A histidine at the edge of a patch of leucines marks this site on the histidine kinase/HSP90-like ATPase domain-containing protein from Actinoallomurus. The site is mostly helical and also presents acidic, basic and small polar side chains. The binder is a 67-residue minibinder. All structures and binding outcomes here come from computed predictions, not measurements.

Target sequence: MATVILGALDIVGLPAEVAPARHWLRKLLADDHAEIADDVVLMACEAVTNSICHSDSGRQVQYGDPGTVALVVSATRGIMRVAVTDAGSRTKVPHVADDGPDAVNGRGLHLIDLLSGGRWGTSCHDGGRTVWFEVPIGRGA

Starting binder sequence: SEEVKKRIKFLLEMIEYQSKIALPDDPELREKFMKRFKERLSKANSLEEIAEVAREEVRRFYDYLDQ

Structure prediction before any mutation:
Amino acid sequence: MATVILGALDIVGLPAEVAPARHWLRKLLADDHAEIADDVVLMACEAVTNSICHSDSGRQVQYGDPGTVALVVSATRGIMRVAVTDAGSRTKVPHVADDGPDAVNGRGLHLIDLLSGGRWGTSCHDGGRTVWFEVPIGRGA
Amino acid sequence: SEEVKKRIKFLLEMIEYQSKIALPDDPELREKFMKRFKERLSKANSLEEIAEVAREEVRRFYDYLDQ
Repeated sequence: MATVILGALDIVGLPAEVAPARHWLRKLLADDHAEIADDVVLMACEAVTNSICHSDSGRQVQYGDPGTVALVVSATRGIMRVAVTDAGSRTKVPHVADDGPDAVNGRGLHLIDLLSGGRWGTSCHDGGRTVWFEVPIGRGA
Repeated sequence: SEEVKKRIKFLLEMIEYQSKIALPDDPELREKFMKRFKERLSKANSLEEIAEVAREEVRRFYDYLDQ
């Protein structure tokens, strides 16, 4: 029933920040969740990369300040959820849903779709766009 | 099958892009990684086999980068 936050990280939405996020996540999962850590790291890196480069989805390219990409790892009753939110630098215009017919969301999330067994989704909201996925936890389920 | 081939094509495109993010300054190493990845994926006949190849090869690449 209760949700536990296992960790949270904010990074700048730049390519160089993918490695620090990967290292943080590996360390977060190393002791208690080693069995799923590799899958989670791969999927999270894909989500972060998608957030950094989602301008390829046919939206107008933004050249202003890179926004923040937020990662939140939580667990609820034997399910780990990782949510990656692109909180972007869209402070002047309310965030709108992705509007390209070939939006990268579907293309850029192939590892997530494959490794989560389809347990993933996206949402758009006032704080940005979130990509989430879920992985069963073998402990304490 | 055609579904498996389609998934392989898209996965290769995405992983190649991710490798450019992870290792922007060494195209020779990226090429070696992508060649091996393509070779192993060409032998995969199911989504499960594709997933296993991806786990092993992308983990190997990241482990190498993190040494």

At the start, binder helix 1 runs from target His110, Leu111 and Asp113 toward target Glu46, Thr49 and Pro15. Binder helix 3 runs from target Leu114 and Leu115, across target Leu42, to target Arg22, His23 and Arg26. Each design makes one substitution in the working design, the best so far, and is compared with it. Residues belong to the binder unless assigned to the target.

The first design carries Ala54→Tyr in helix 3, where the alanine only grazes target Leu42 and Leu111. It scores far below the starting binder. The tyrosine rests against target Leu111, but Ile15, Gln18 and Asp63 lose their respective contacts with target Leu111, Glu46 and Arg26. Such scattered losses suggest that the ring wedges the surfaces apart.

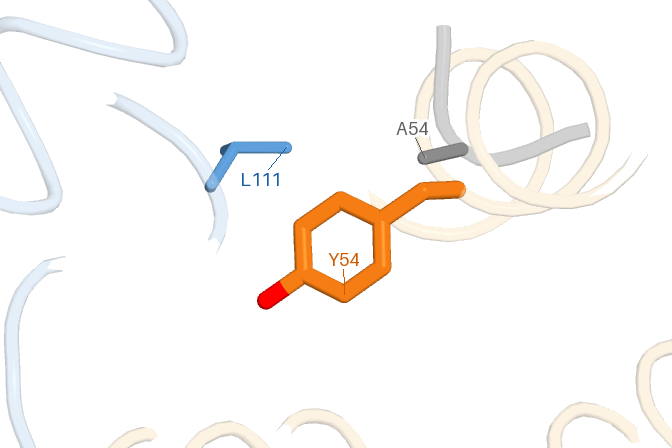
Ala54→Tyr beside target Leu111, with the old side chain in gray, the new one in orange and the target residue in blue. The close-ups each come from a single predicted structure, whose polar contacts are dashed; the text goes by what most predictions agree on, which may be fewer bonds.

Phe10→Gln replaces a helix 1 ring that lies against target His110. The ranking is essentially unchanged, and the substitution is not kept. Glutamine maintains the histidine contact, while Ile21 gains target Thr49 and Ile15 loses target Leu111. The histidine apparently does not require an aromatic partner.

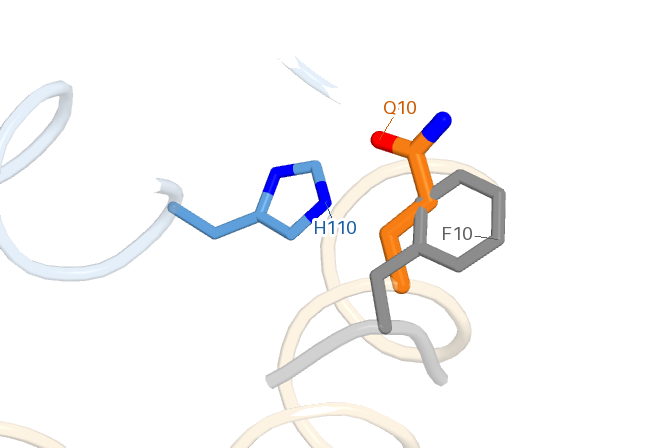
Phe10→Gln beside target His110.

In helix 3, Arg55→Phe removes a side chain that forms a salt bridge with target Asp39 and leans on target Leu115. Predicted affinity is lower. The ring touches target Asp38, Asp39, Leu42 and Leu115, and target Leu114 exchanges Leu47 for Arg7 and Leu11. The broader contact probably cannot compensate for placing a nonpolar group beside two carboxylates where there had been a positive charge.

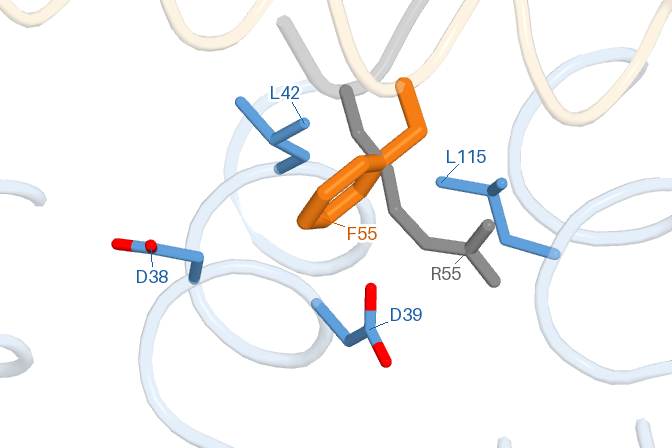
Arg55→Phe with target Asp38, Asp39, Leu42 and Leu115.

Ile21→Leu moves the branch point of a helix 1 side chain that sits on target Pro15. The design scores level with the starting binder, which remains the working design. Leucine makes only glancing contact with target Pro15 and Thr49, and Arg55 gains target Leu42. A close fit to the proline seems to matter little.

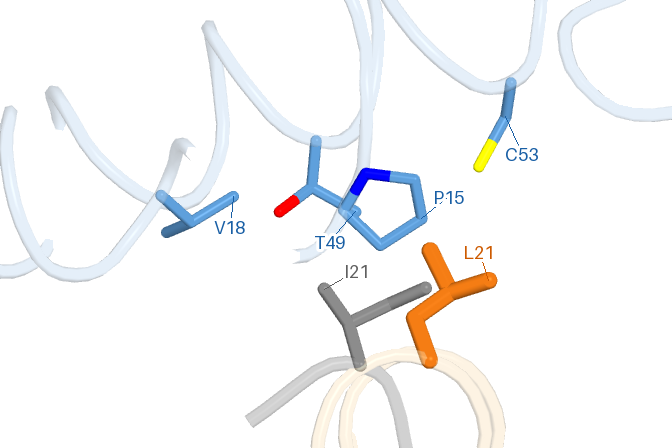
Ile21→Leu with target Pro15, Val18, Thr49 and Cys53.

Asp66→Asn neutralizes a residue near the end of helix 3 that forms salt bridges with target Arg22 and Arg26 and a hydrogen bond with target His23. The calculation strongly disfavors it. No reliable bound arrangement emerges, so the new contacts are unknown. Because asparagine is nearly the same size as aspartate, the missing negative charge is the likely cause.

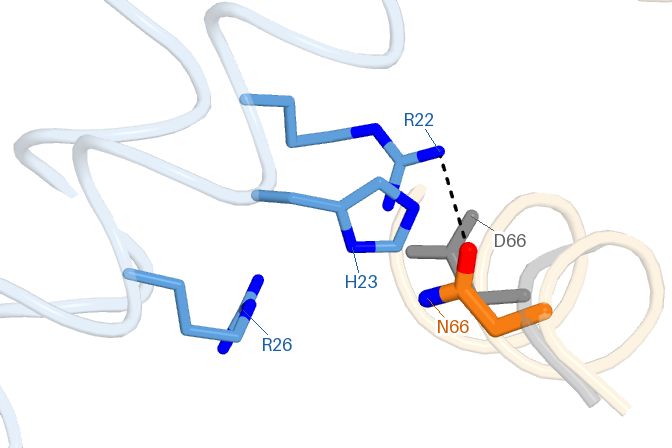
Asp66→Asn with target Arg22, His23 and Arg26.

Arg59→Gly removes a helix 3 side chain that lies against target Asp38 and forms a salt bridge with it. This design ranks higher and becomes the working design. Glycine merely brushes target Leu42. Elsewhere, Arg7 and Leu11 gain target Leu114 and Met14 gains target His110, while Ala51 eases away from target Leu114. Removing the long side chain may let helix 1 settle more closely, outweighing an ion pair that has to compete with water.

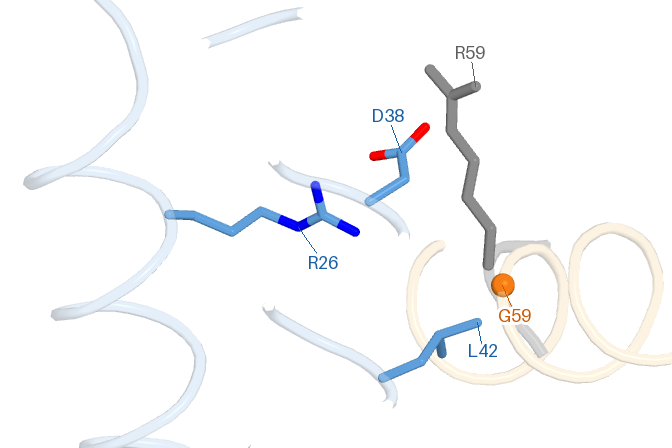
Arg59→Gly with target Arg26, Asp38 and Leu42.

With Gly59 in place, Ala51→Trp enlarges a helix 3 residue that lightly touches target Leu114 and Leu115. Predicted affinity is much lower. The binder cannot be placed with confidence, plausibly because the space beside these leucines holds a methyl group but not an indole.

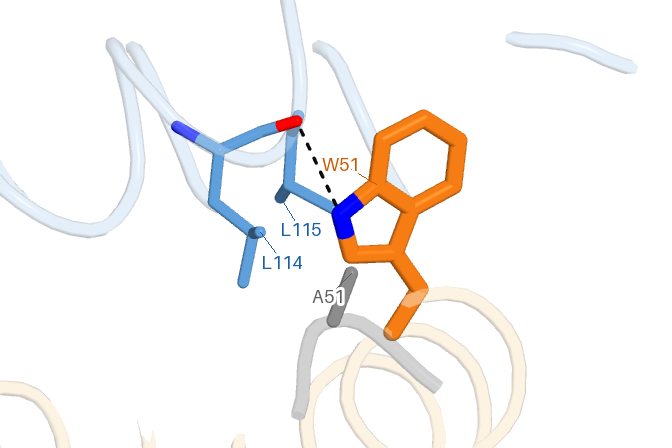
Ala51→Trp beside target Leu114 and Leu115.

Met14→Tyr alters a helix 1 residue lying across target Arg107, Gly108 and His110. The substitution is computed to be unfavorable. Tyrosine instead meets target Glu46 and Leu111. Although Gln18 gains a hydrogen bond to target Thr49, Arg7 and Leu11 lose target Leu114, and Ile15 loses target Leu111. Flexible methionine probably follows the surface around the target's glycine more readily than a rigid ring can.

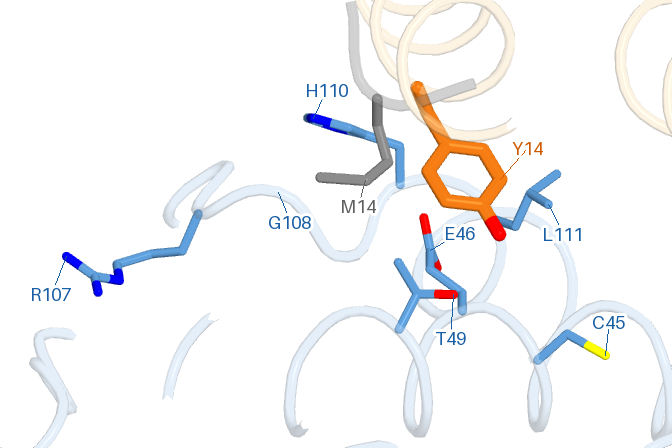
Met14→Tyr with target Cys45, Glu46, Thr49, Arg107, Gly108, His110 and Leu111.

Asp63→Glu lengthens a helix 3 side chain that forms a salt bridge with target Arg26. The calculation shows no clear preference, so aspartate stays. Glutamate finds no stable partner on the target. This salt bridge therefore appears dispensable, perhaps because Asp66 also engages the same arginine.

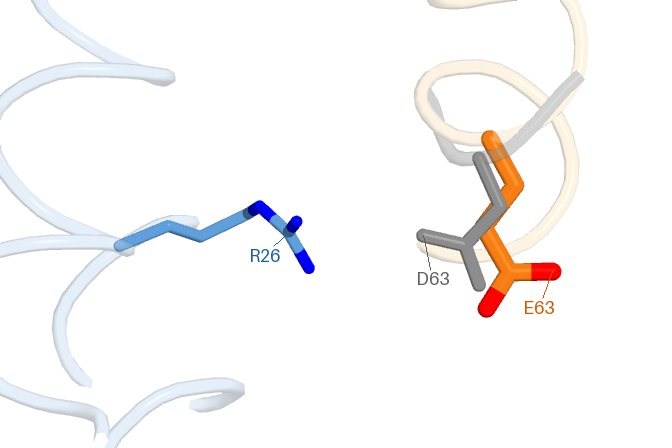
Asp63→Glu beside target Arg26.

Glu13→Asp shortens a helix 1 residue that has no persistent target contact. The result scores below the working design. Aspartate just reaches target Arg107, and Arg7 and Tyr62 gain target His110 and Val41, respectively. Meanwhile Leu11, Met14 and Ile15 lose their respective contacts with target Leu114, His110 and Leu111. The local contacts offer no clear explanation, though aspartate's weaker helix propensity may unsettle helix 1.

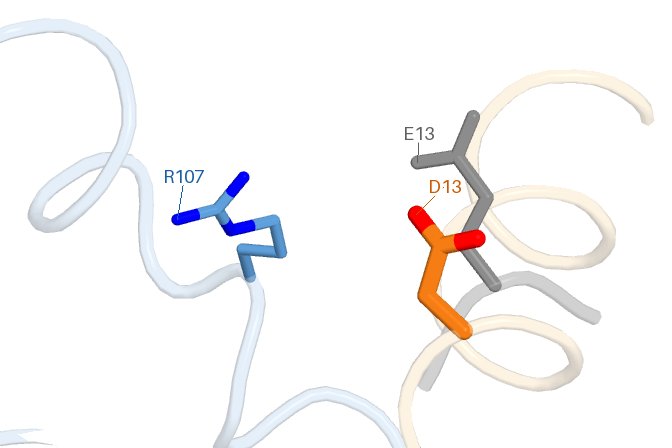
Glu13→Asp beside target Arg107.

Ala51→Phe puts a phenyl ring on the helix 3 alanine that skims target Leu114 and Leu115. It ranks far lower than the working design. As with tryptophan, the prediction yields no dependable complex. The two results suggest that space is limiting here, even though hydrophobic rings suit leucine neighbors chemically.

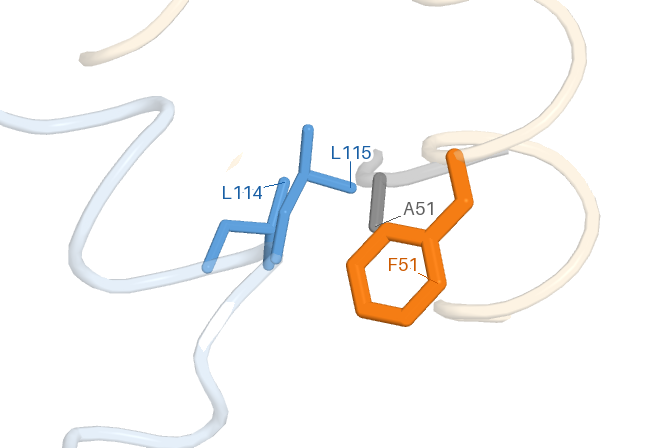
Ala51→Phe beside target Leu114 and Leu115.

Arg55→Ile exchanges the arginine that pairs with target Asp39 and touches target Leu115 for a branched hydrocarbon. The design is strongly disfavored by the calculation. Isoleucine contacts target Leu42 and Leu115, and Ala51 regains target Leu114, but Leu11, Met14 and Tyr17 part from target Leu114, Arg107 and Thr49, respectively. Both nonpolar replacements at position 55 forfeit the salt bridge, the likeliest shared reason for their outcomes.

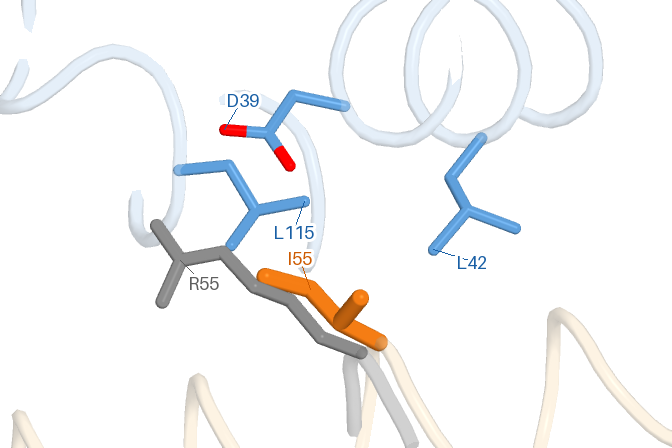
Arg55→Ile with target Asp39, Leu42 and Leu115.

Ala54→Lys introduces a long, charged side chain where alanine sits just within reach of target Leu42 and Leu111. Predicted affinity is far lower, and no trustworthy binding geometry is found. Crowding would account for both this result and the one with tyrosine, and burying a charge among leucines may add a further penalty.

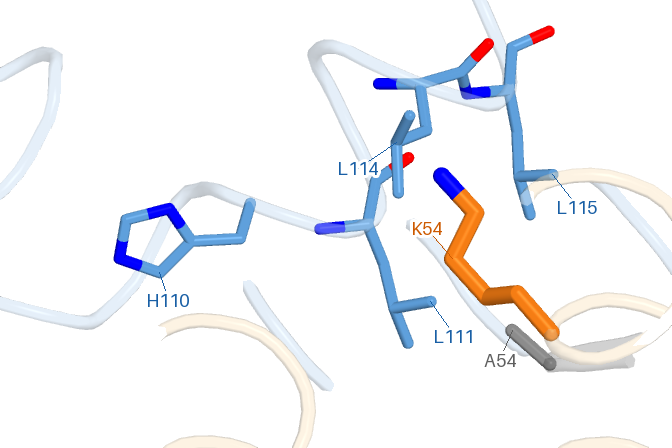
Ala54→Lys laid onto the earlier design's pose, with target His110, Leu111, Leu114 and Leu115.

Phe10→Gln is now made in the Gly59 background, where the phenylalanine still rests on target His110. It scores above the working design and is carried forward. Glutamine keeps the histidine contact, and Met14 loses target Arg107, neither of which explains the gain. Since the same substitution is neutral in the starting binder, its benefit may depend on how helix 1 sits once Arg59 is gone.

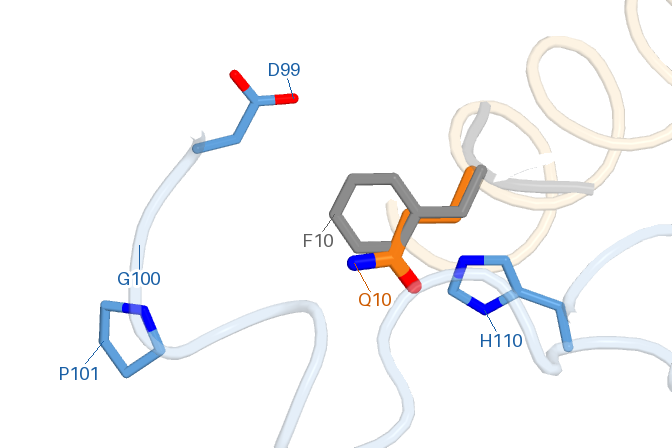
Phe10→Gln with target Asp99, Gly100, Pro101 and His110.

In the working design bearing Gln10 and Gly59, Lys6→Arg changes a helix 1 residue with no lasting target contact. Predicted affinity is about the same, and lysine is retained. Arginine also stays clear of the target, consistent with an exchange of like charges outside the interface.

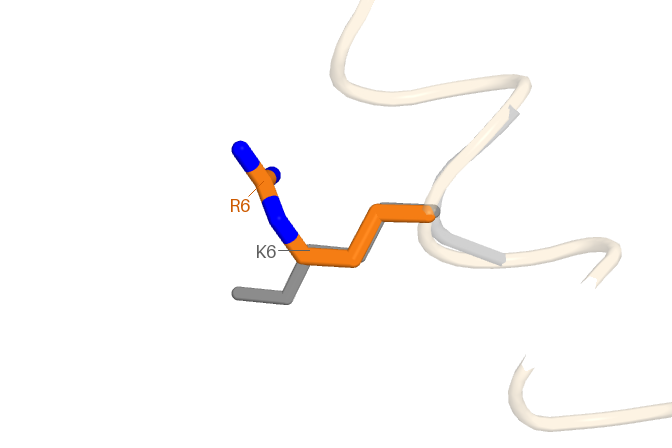
Lys6→Arg, with no target residue close enough to be drawn.

Gln18→Leu replaces a helix 1 amide that hydrogen-bonds to target Glu46 and fits against both that residue and target Thr49. The substitution is computed to be highly unfavorable. Leucine touches the same two residues, and Arg55 gains target Leu42, but the hydrogen bond is gone. Covering a carboxylate without supplying a donor probably accounts for the loss.

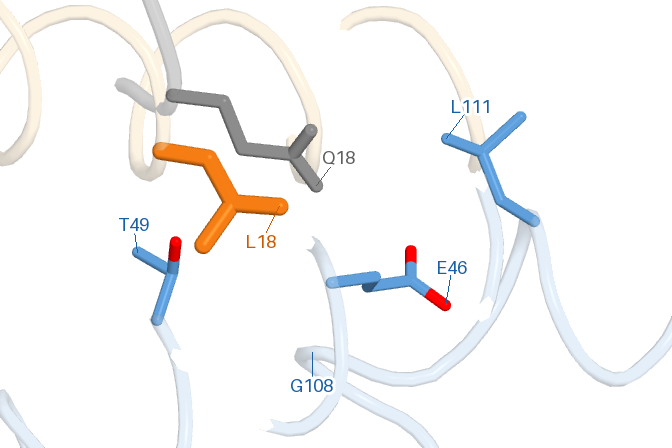
Gln18→Leu with target Glu46, Thr49, Gly108 and Leu111.

The best design overall combines Phe10→Gln and Arg59→Gly. It ranks far higher than the starting binder, and its interface is predicted with confidence.

Final binder sequence: SEEVKKRIKQLLEMIEYQSKIALPDDPELREKFMKRFKERLSKANSLEEIAEVAREEVGRFYDYLDQ

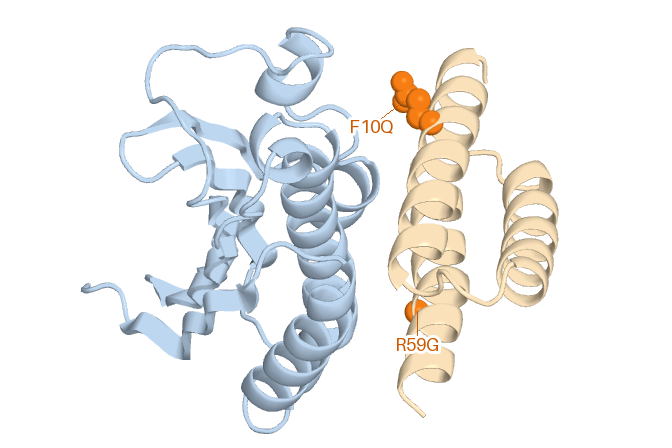
The final complex, with the target in pale blue, the binder in pale orange and the Phe10→Gln and Arg59→Gly positions as orange spheres.

For this target, the predictions favor two helices that cover the leucines while supplying partners for particular charged residues. The clearest preferences are for a carboxylate at position 66 facing target Arg22, His23 and Arg26, a positive side chain at 55 facing target Asp39, and a hydrogen-bond donor at 18 facing target Glu46. In the model, Leu11, Ile15, Leu47, Ile50 and Val58 cover target Leu111, Leu114 and Leu42, with Tyr17 on target Thr49 and Cys53 and Tyr62 on target Arg22, Leu42 and Cys45, although no design varies these binder positions.

The calculation also prefers alanine at 51 and 54, flexible methionine over tyrosine at 14, and glycine over arginine at 59, accompanied by glutamine at 10 beside target His110. Conservative substitutions at 6, 21 and 63 make little difference, and the salt bridges from 59 and 63 appear expendable. The changes to avoid, by these predictions, are bulky side chains at 51 or 54, aspartate at 13, nonpolar residues at 18 or 55, and loss of the charge at 66.